Tuning a nanobody against a bacterial NUDIX hydrolase

The target is a bacterial NUDIX hydrolase: MQNPKQTFTYDFPRPMVTVDVALFTHKDSQWHVLLIERKNEPFKYHWALPGGFIDMEETLEQSALRELKEETGIHDVGIEPFWTYGDPGRDPRGRVITVLFIGRIDWEHAEAETRAGDDAANARWYPVSKLPVLAFDHQEIIDHLLSEFPYTEDHL

The starting nanobody, numbered sequentially along its chain: QVQLVESGGGPVEAGGSLRLSCAASGRTSSILIVAWFRQAPGKEREFLSVLMWKYSGASIADSVKGRFTMSRDPAKITVYLQMNGLKPEDTAVYYCAAMVQYTFGWYDDPNADYDWGQGTQVTVSS

All structures and binding outcomes here are computed predictions, with no experiments behind them.

1. What does I33→L do in the binder's CDR1, where the isoleucine rests against target P92? The mutation is predicted to be neutral, and the parent sequence stays. Leucine meets the same proline, so either greasy shape seems to serve.

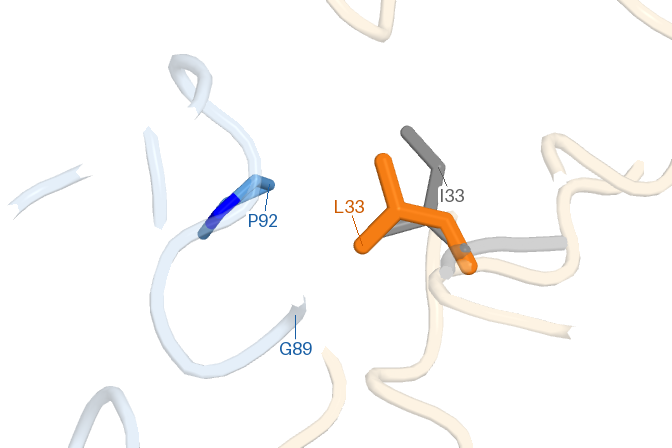
I33→L near target G89 and P92, with the old side chain gray, the new one orange and target residues blue. Throughout, dashed lines are the polar contacts of just the one model drawn; the text follows the consensus of the predictions, so the two can differ.

2. How does the binder fare with S59→D and Y107→F together? In CDR2, S59 hydrogen-bonds to target E41 and the F43 backbone and touches P42, while Y107 in CDR3 lies against target P42, P92 and R93. Predicted affinity holds about steady, and neither mutation is kept. D59 retains the backbone bond but brings like charge near E41, F107 loses R93, and binder K65 loses its salt bridge to E41. A new backbone bond between binder G57 and target F136 may compensate.

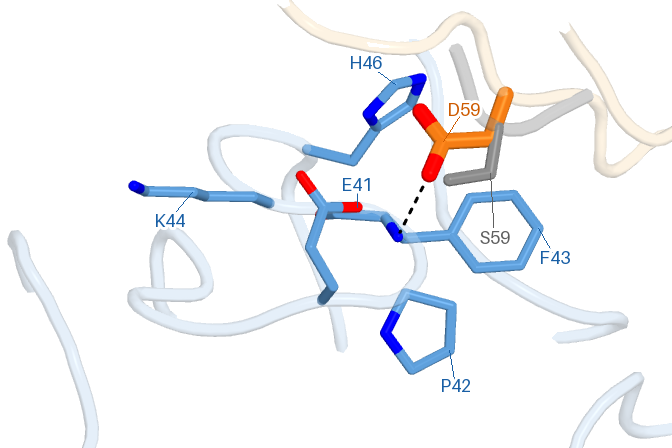
S59→D beside target E41, P42, F43, K44 and H46.

3. What about M52→L, at a CDR2 position nestled among target F43, R90, D91, P92 and F136? Predicted affinity rises, and this mutant becomes the parent sequence. Leucine touches the same residues, so the contacts alone don't explain the gain. Its branched, less flexible side chain may settle more readily between the aromatic rings and the proline.

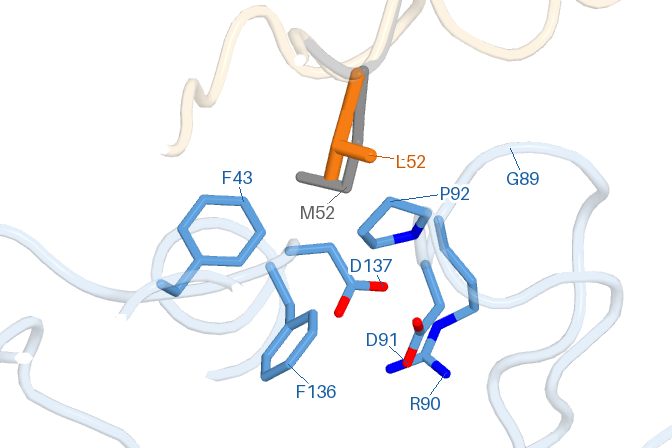
M52→L among target F43, R90, D91, P92 and F136.

4. Does F104→D matter, given that this CDR3 phenylalanine has no lasting contact with the target? The predicted effect is neutral, so the parent sequence stands. The aspartate also stays clear of the target. Nearby, CDR2 gains backbone hydrogen bonds with target F136 and H46 but gives up contacts with D91 and P42.

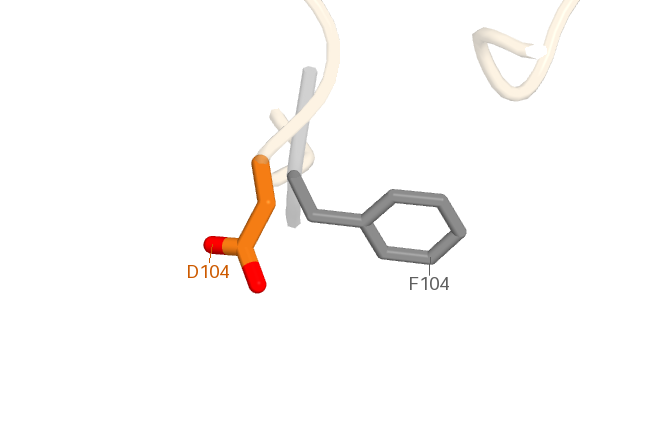
F104→D, with no target residue close enough to draw.

5. What happens when Y55→F is paired with Y102→G? Y55 in CDR2 leans on target G89, R90, D137 and E140, and Y102 in CDR3 covers P88, G94 and R95 while hydrogen-bonding to the G89 backbone. This mutant is a far poorer predicted binder and is dropped. F55 keeps the tyrosine's neighbors, whereas G102 loses them all. The missing ring at 102 is the likelier cause, though the pairing leaves that unproven.

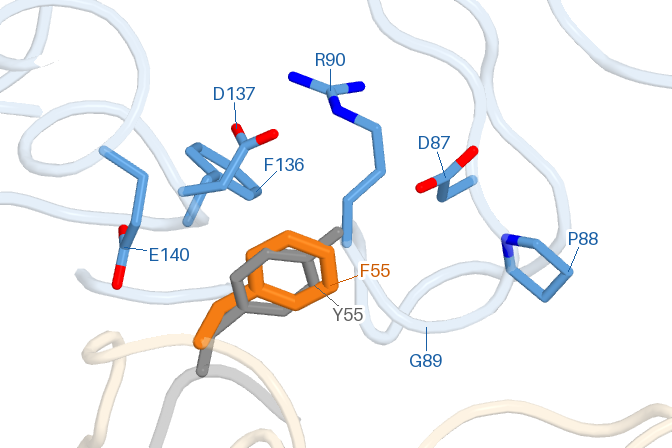
Y55→F near target G89, R90, D137 and E140.

6. How do L52→G and G57→N play out in CDR2? L52 fills the space between target F43, F136 and R90 to P92, and G57 only grazes F43. Predicted affinity falls, and both mutations are discarded. G52 merely brushes G89 and P92, N57 hydrogen-bonds to the F136 backbone, and the binder shifts, bringing its K54 into a salt bridge with target D87. The new polar contacts probably cannot repay the loss of the leucine's hydrophobic bulk.

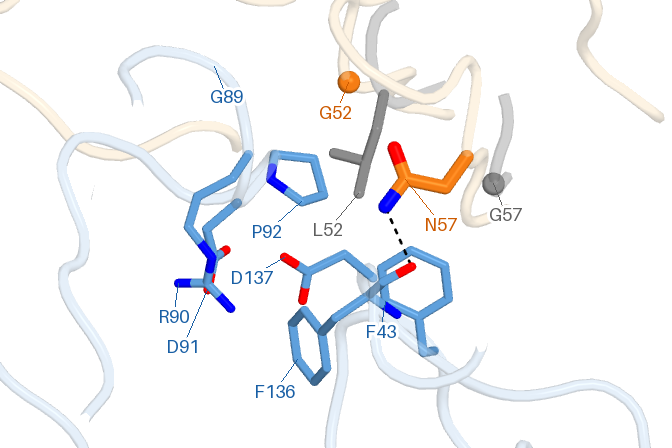
L52→G and G57→N near target F43, R90, D91, P92 and F136.

7. What comes of combining G57→A with F104→D? The glycine skims target F43, and the phenylalanine makes no stable contact. The pair is predicted to be beneficial, and both mutations enter the parent sequence. A57 sets its methyl group against F43, and binder K54 forms a salt bridge with target D87, though binder Y55 lets go of G89. Since F104→D alone was neutral, the alanine probably drives the gain, adding nonpolar contact and perhaps steadying CDR2.

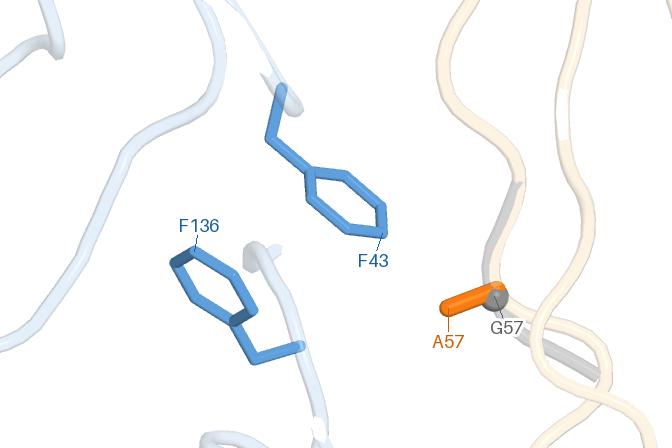
G57→A beside target F43 and F136.

8. What does N111→K do at a CDR3 position with no regular target contact? Predicted affinity falls sharply, and the mutation is rejected. The model no longer places the binder with any confidence. Interface contacts don't account for this, but the asparagine may help hold CDR3 in shape.

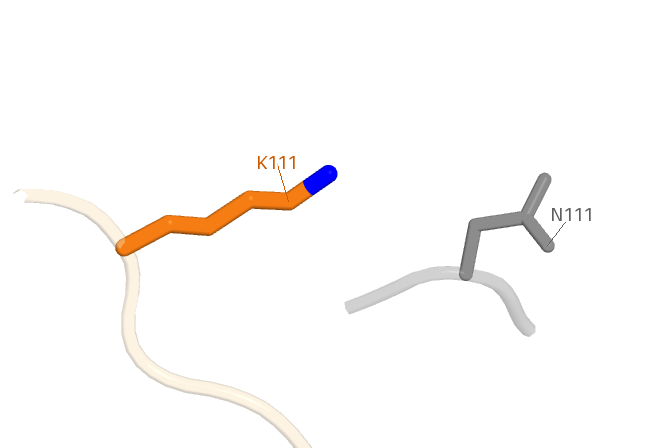
N111→K laid onto the parent's pose, with no target residue close enough to draw.

9. How does I33→L behave in the current parent sequence, where the isoleucine still sits on target P92? Predicted affinity hardly moves, and isoleucine stays. Leucine keeps the proline contact, while binder Y102 trades its contact with target P88 for a hydrogen bond to the D91 backbone, apparently an even exchange.

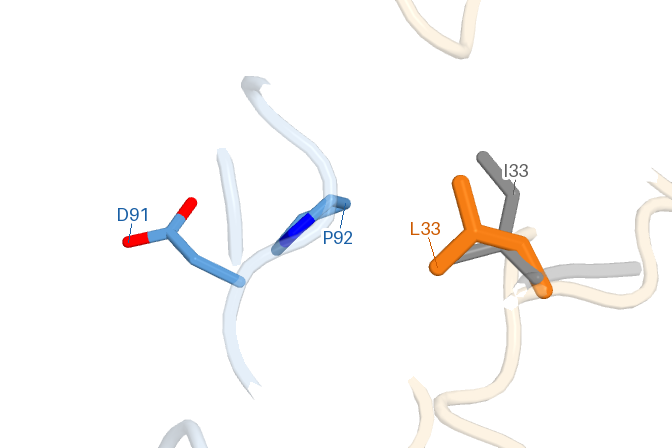
I33→L near target D91 and P92.

10. And if I33→L comes with T103→N? I33 touches target P92, while T103 in CDR3 has no consistent partner. The mutant is neither a better nor a poorer predicted binder, and is set aside. L33 still meets P92 and N103 engages nothing, so the interface has little reason to change.

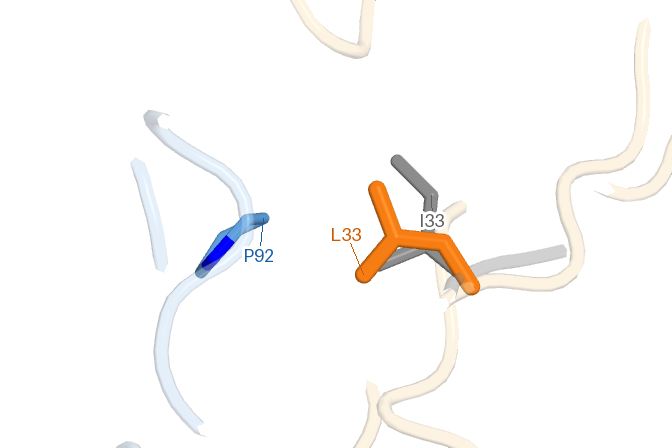
I33→L beside target P92.

11. What follows from exchanging two CDR3 rings, with Y102→H and W106→Y? Y102 spans target P88, G94 and R95 and bonds to the G89 backbone, and W106 lies against target R93. The combination is predicted to be strongly deleterious and is not kept. No reliable binding arrangement emerges. Both replacements are smaller and may cover this target loop less well, but their effects can't be separated here.

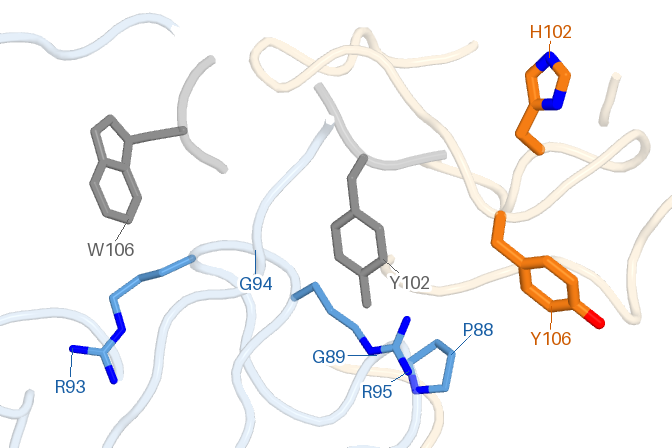
Y102→H and W106→Y laid onto the parent's pose, near target P88, G89, R93, G94 and R95.

12. Does Q101→S change anything, at a CDR3 site that stays off the target? Predicted affinity is essentially unchanged, as is the parent sequence. Serine makes no lasting contact either, which suggests the glutamine's length isn't needed.

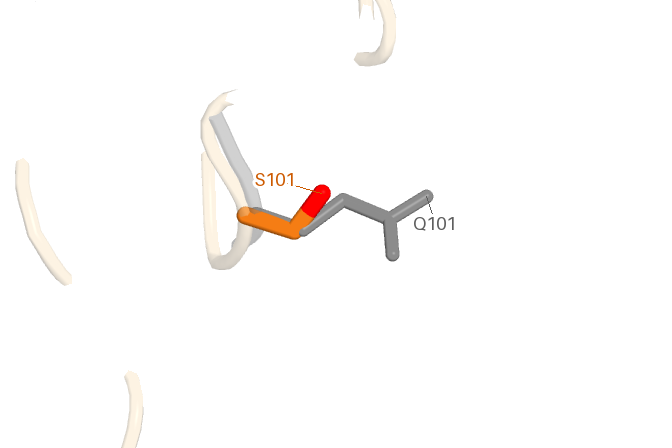
Q101→S, with no target residue close enough to draw.

13. What is the effect of A58→G with Y107→R? A58 in CDR2 lightly touches target F43 and H46, while Y107 rests on P42, P92 and R93. The result is a much poorer predicted binder, which is discarded. G58 keeps its faint contacts, but R107 retains only P92, and binder K65 loses its salt bridge to target E41. Trading an aromatic ring for a positive charge near R93 plausibly hurts, although a looser backbone at 58 could contribute.

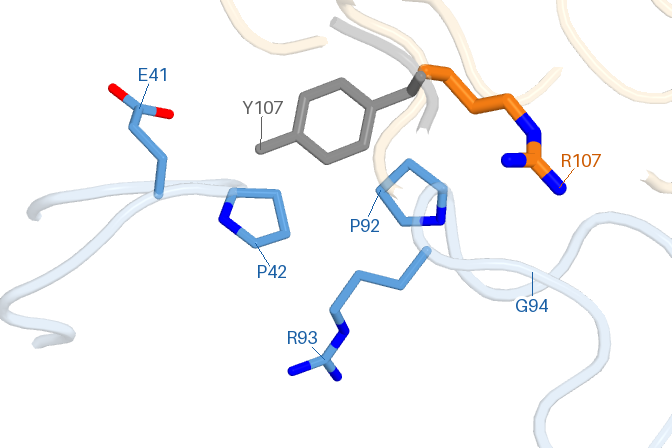
Y107→R near target E41, P42, P92 and R93.

14. What does W106→S do by itself, where the tryptophan's one steady partner is target R93? Predicted affinity drops steeply, so tryptophan stays. The mutant has no dependable modelled position on the target. A broad indole ring suits an arginine side chain, and serine offers no such surface. Needing that large ring would also fit the earlier result with tyrosine here.

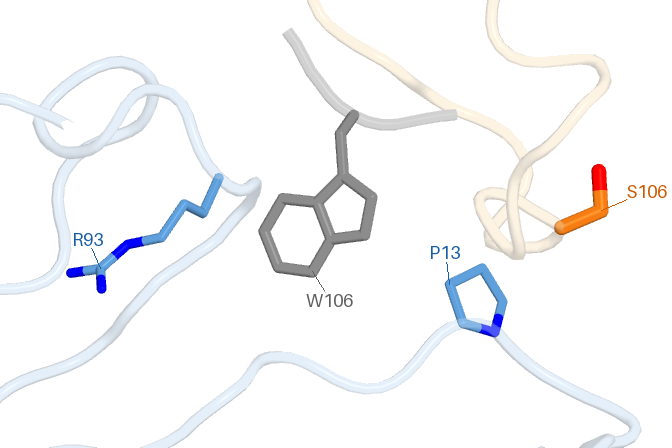
W106→S laid onto the parent's pose, near target P13 and R93.

15. How does T103→N fare alone, given that the threonine has no settled target contact? It is predicted to be neutral and isn't carried forward. Asparagine likewise finds no partner, so one small polar residue seems as good as the other.

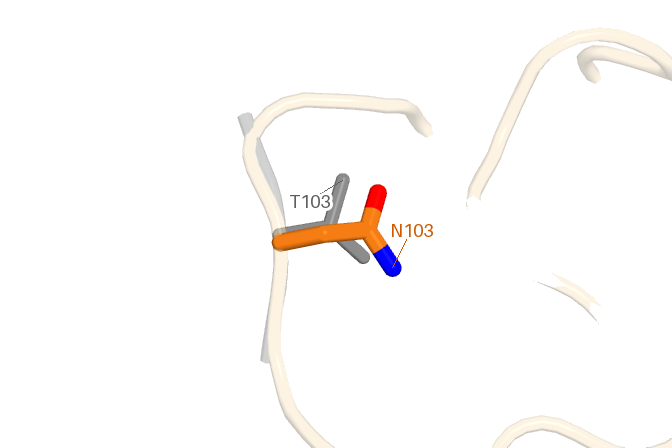
T103→N, with no target residue close enough to draw.

16. What about Y55→R, where the tyrosine lies against target R90, D137 and E140? This mutation is predicted to be highly deleterious, and the parent sequence is retained. R55 forms a salt bridge with E140 and still touches D137, but it loses R90, and neighboring binder K54 loses its salt bridge to target D87. The ring probably suits this mixed-charge patch better than a cation that R90 could repel.

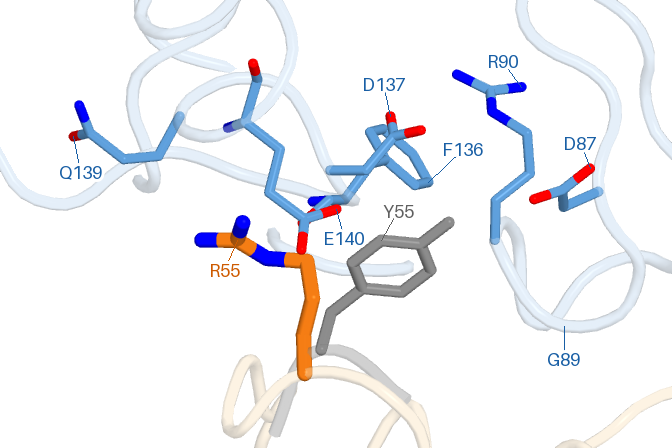
Y55→R near target D87, R90, D137 and E140.

The best design carries M52→L, G57→A and F104→D, and is a far better predicted binder than the start, with a confidently modelled interface: QVQLVESGGGPVEAGGSLRLSCAASGRTSSILIVAWFRQAPGKEREFLSVLLWKYSAASIADSVKGRFTMSRDPAKITVYLQMNGLKPEDTAVYYCAAMVQYTDGWYDDPNADYDWGQGTQVTVSS

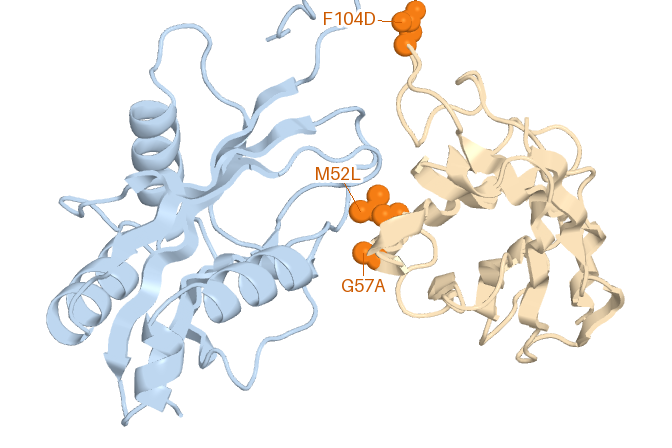
The final complex, with the target pale blue, the binder pale orange and side chains that differ from the start as orange spheres.

For this target, the predictions favor nonpolar and aromatic side chains around its loop from P88 to R95 and the nearby F43. Leucine at binder position 52 fits among F43, P92 and F136, alanine at 57 adds contact with F43, and isoleucine or leucine at 33 covers P92. Large rings appear to carry much of the rest: binder W106 against R93, Y55 against R90 and, on evidence from paired mutations, Y102 along the loop and tyrosine or phenylalanine at 107. At the edges, binder K54, D62 and K65 pair with target D87, K44 and E41, though none was mutated.

The predictions argue against shrinking the side chains at 52, 102 or 106, putting arginine at 55 or 107 beside the target's own arginines, or placing lysine at 111, even though N111 makes no steady contact. Binder positions 101, 103 and 104 tolerate the substitutions tried.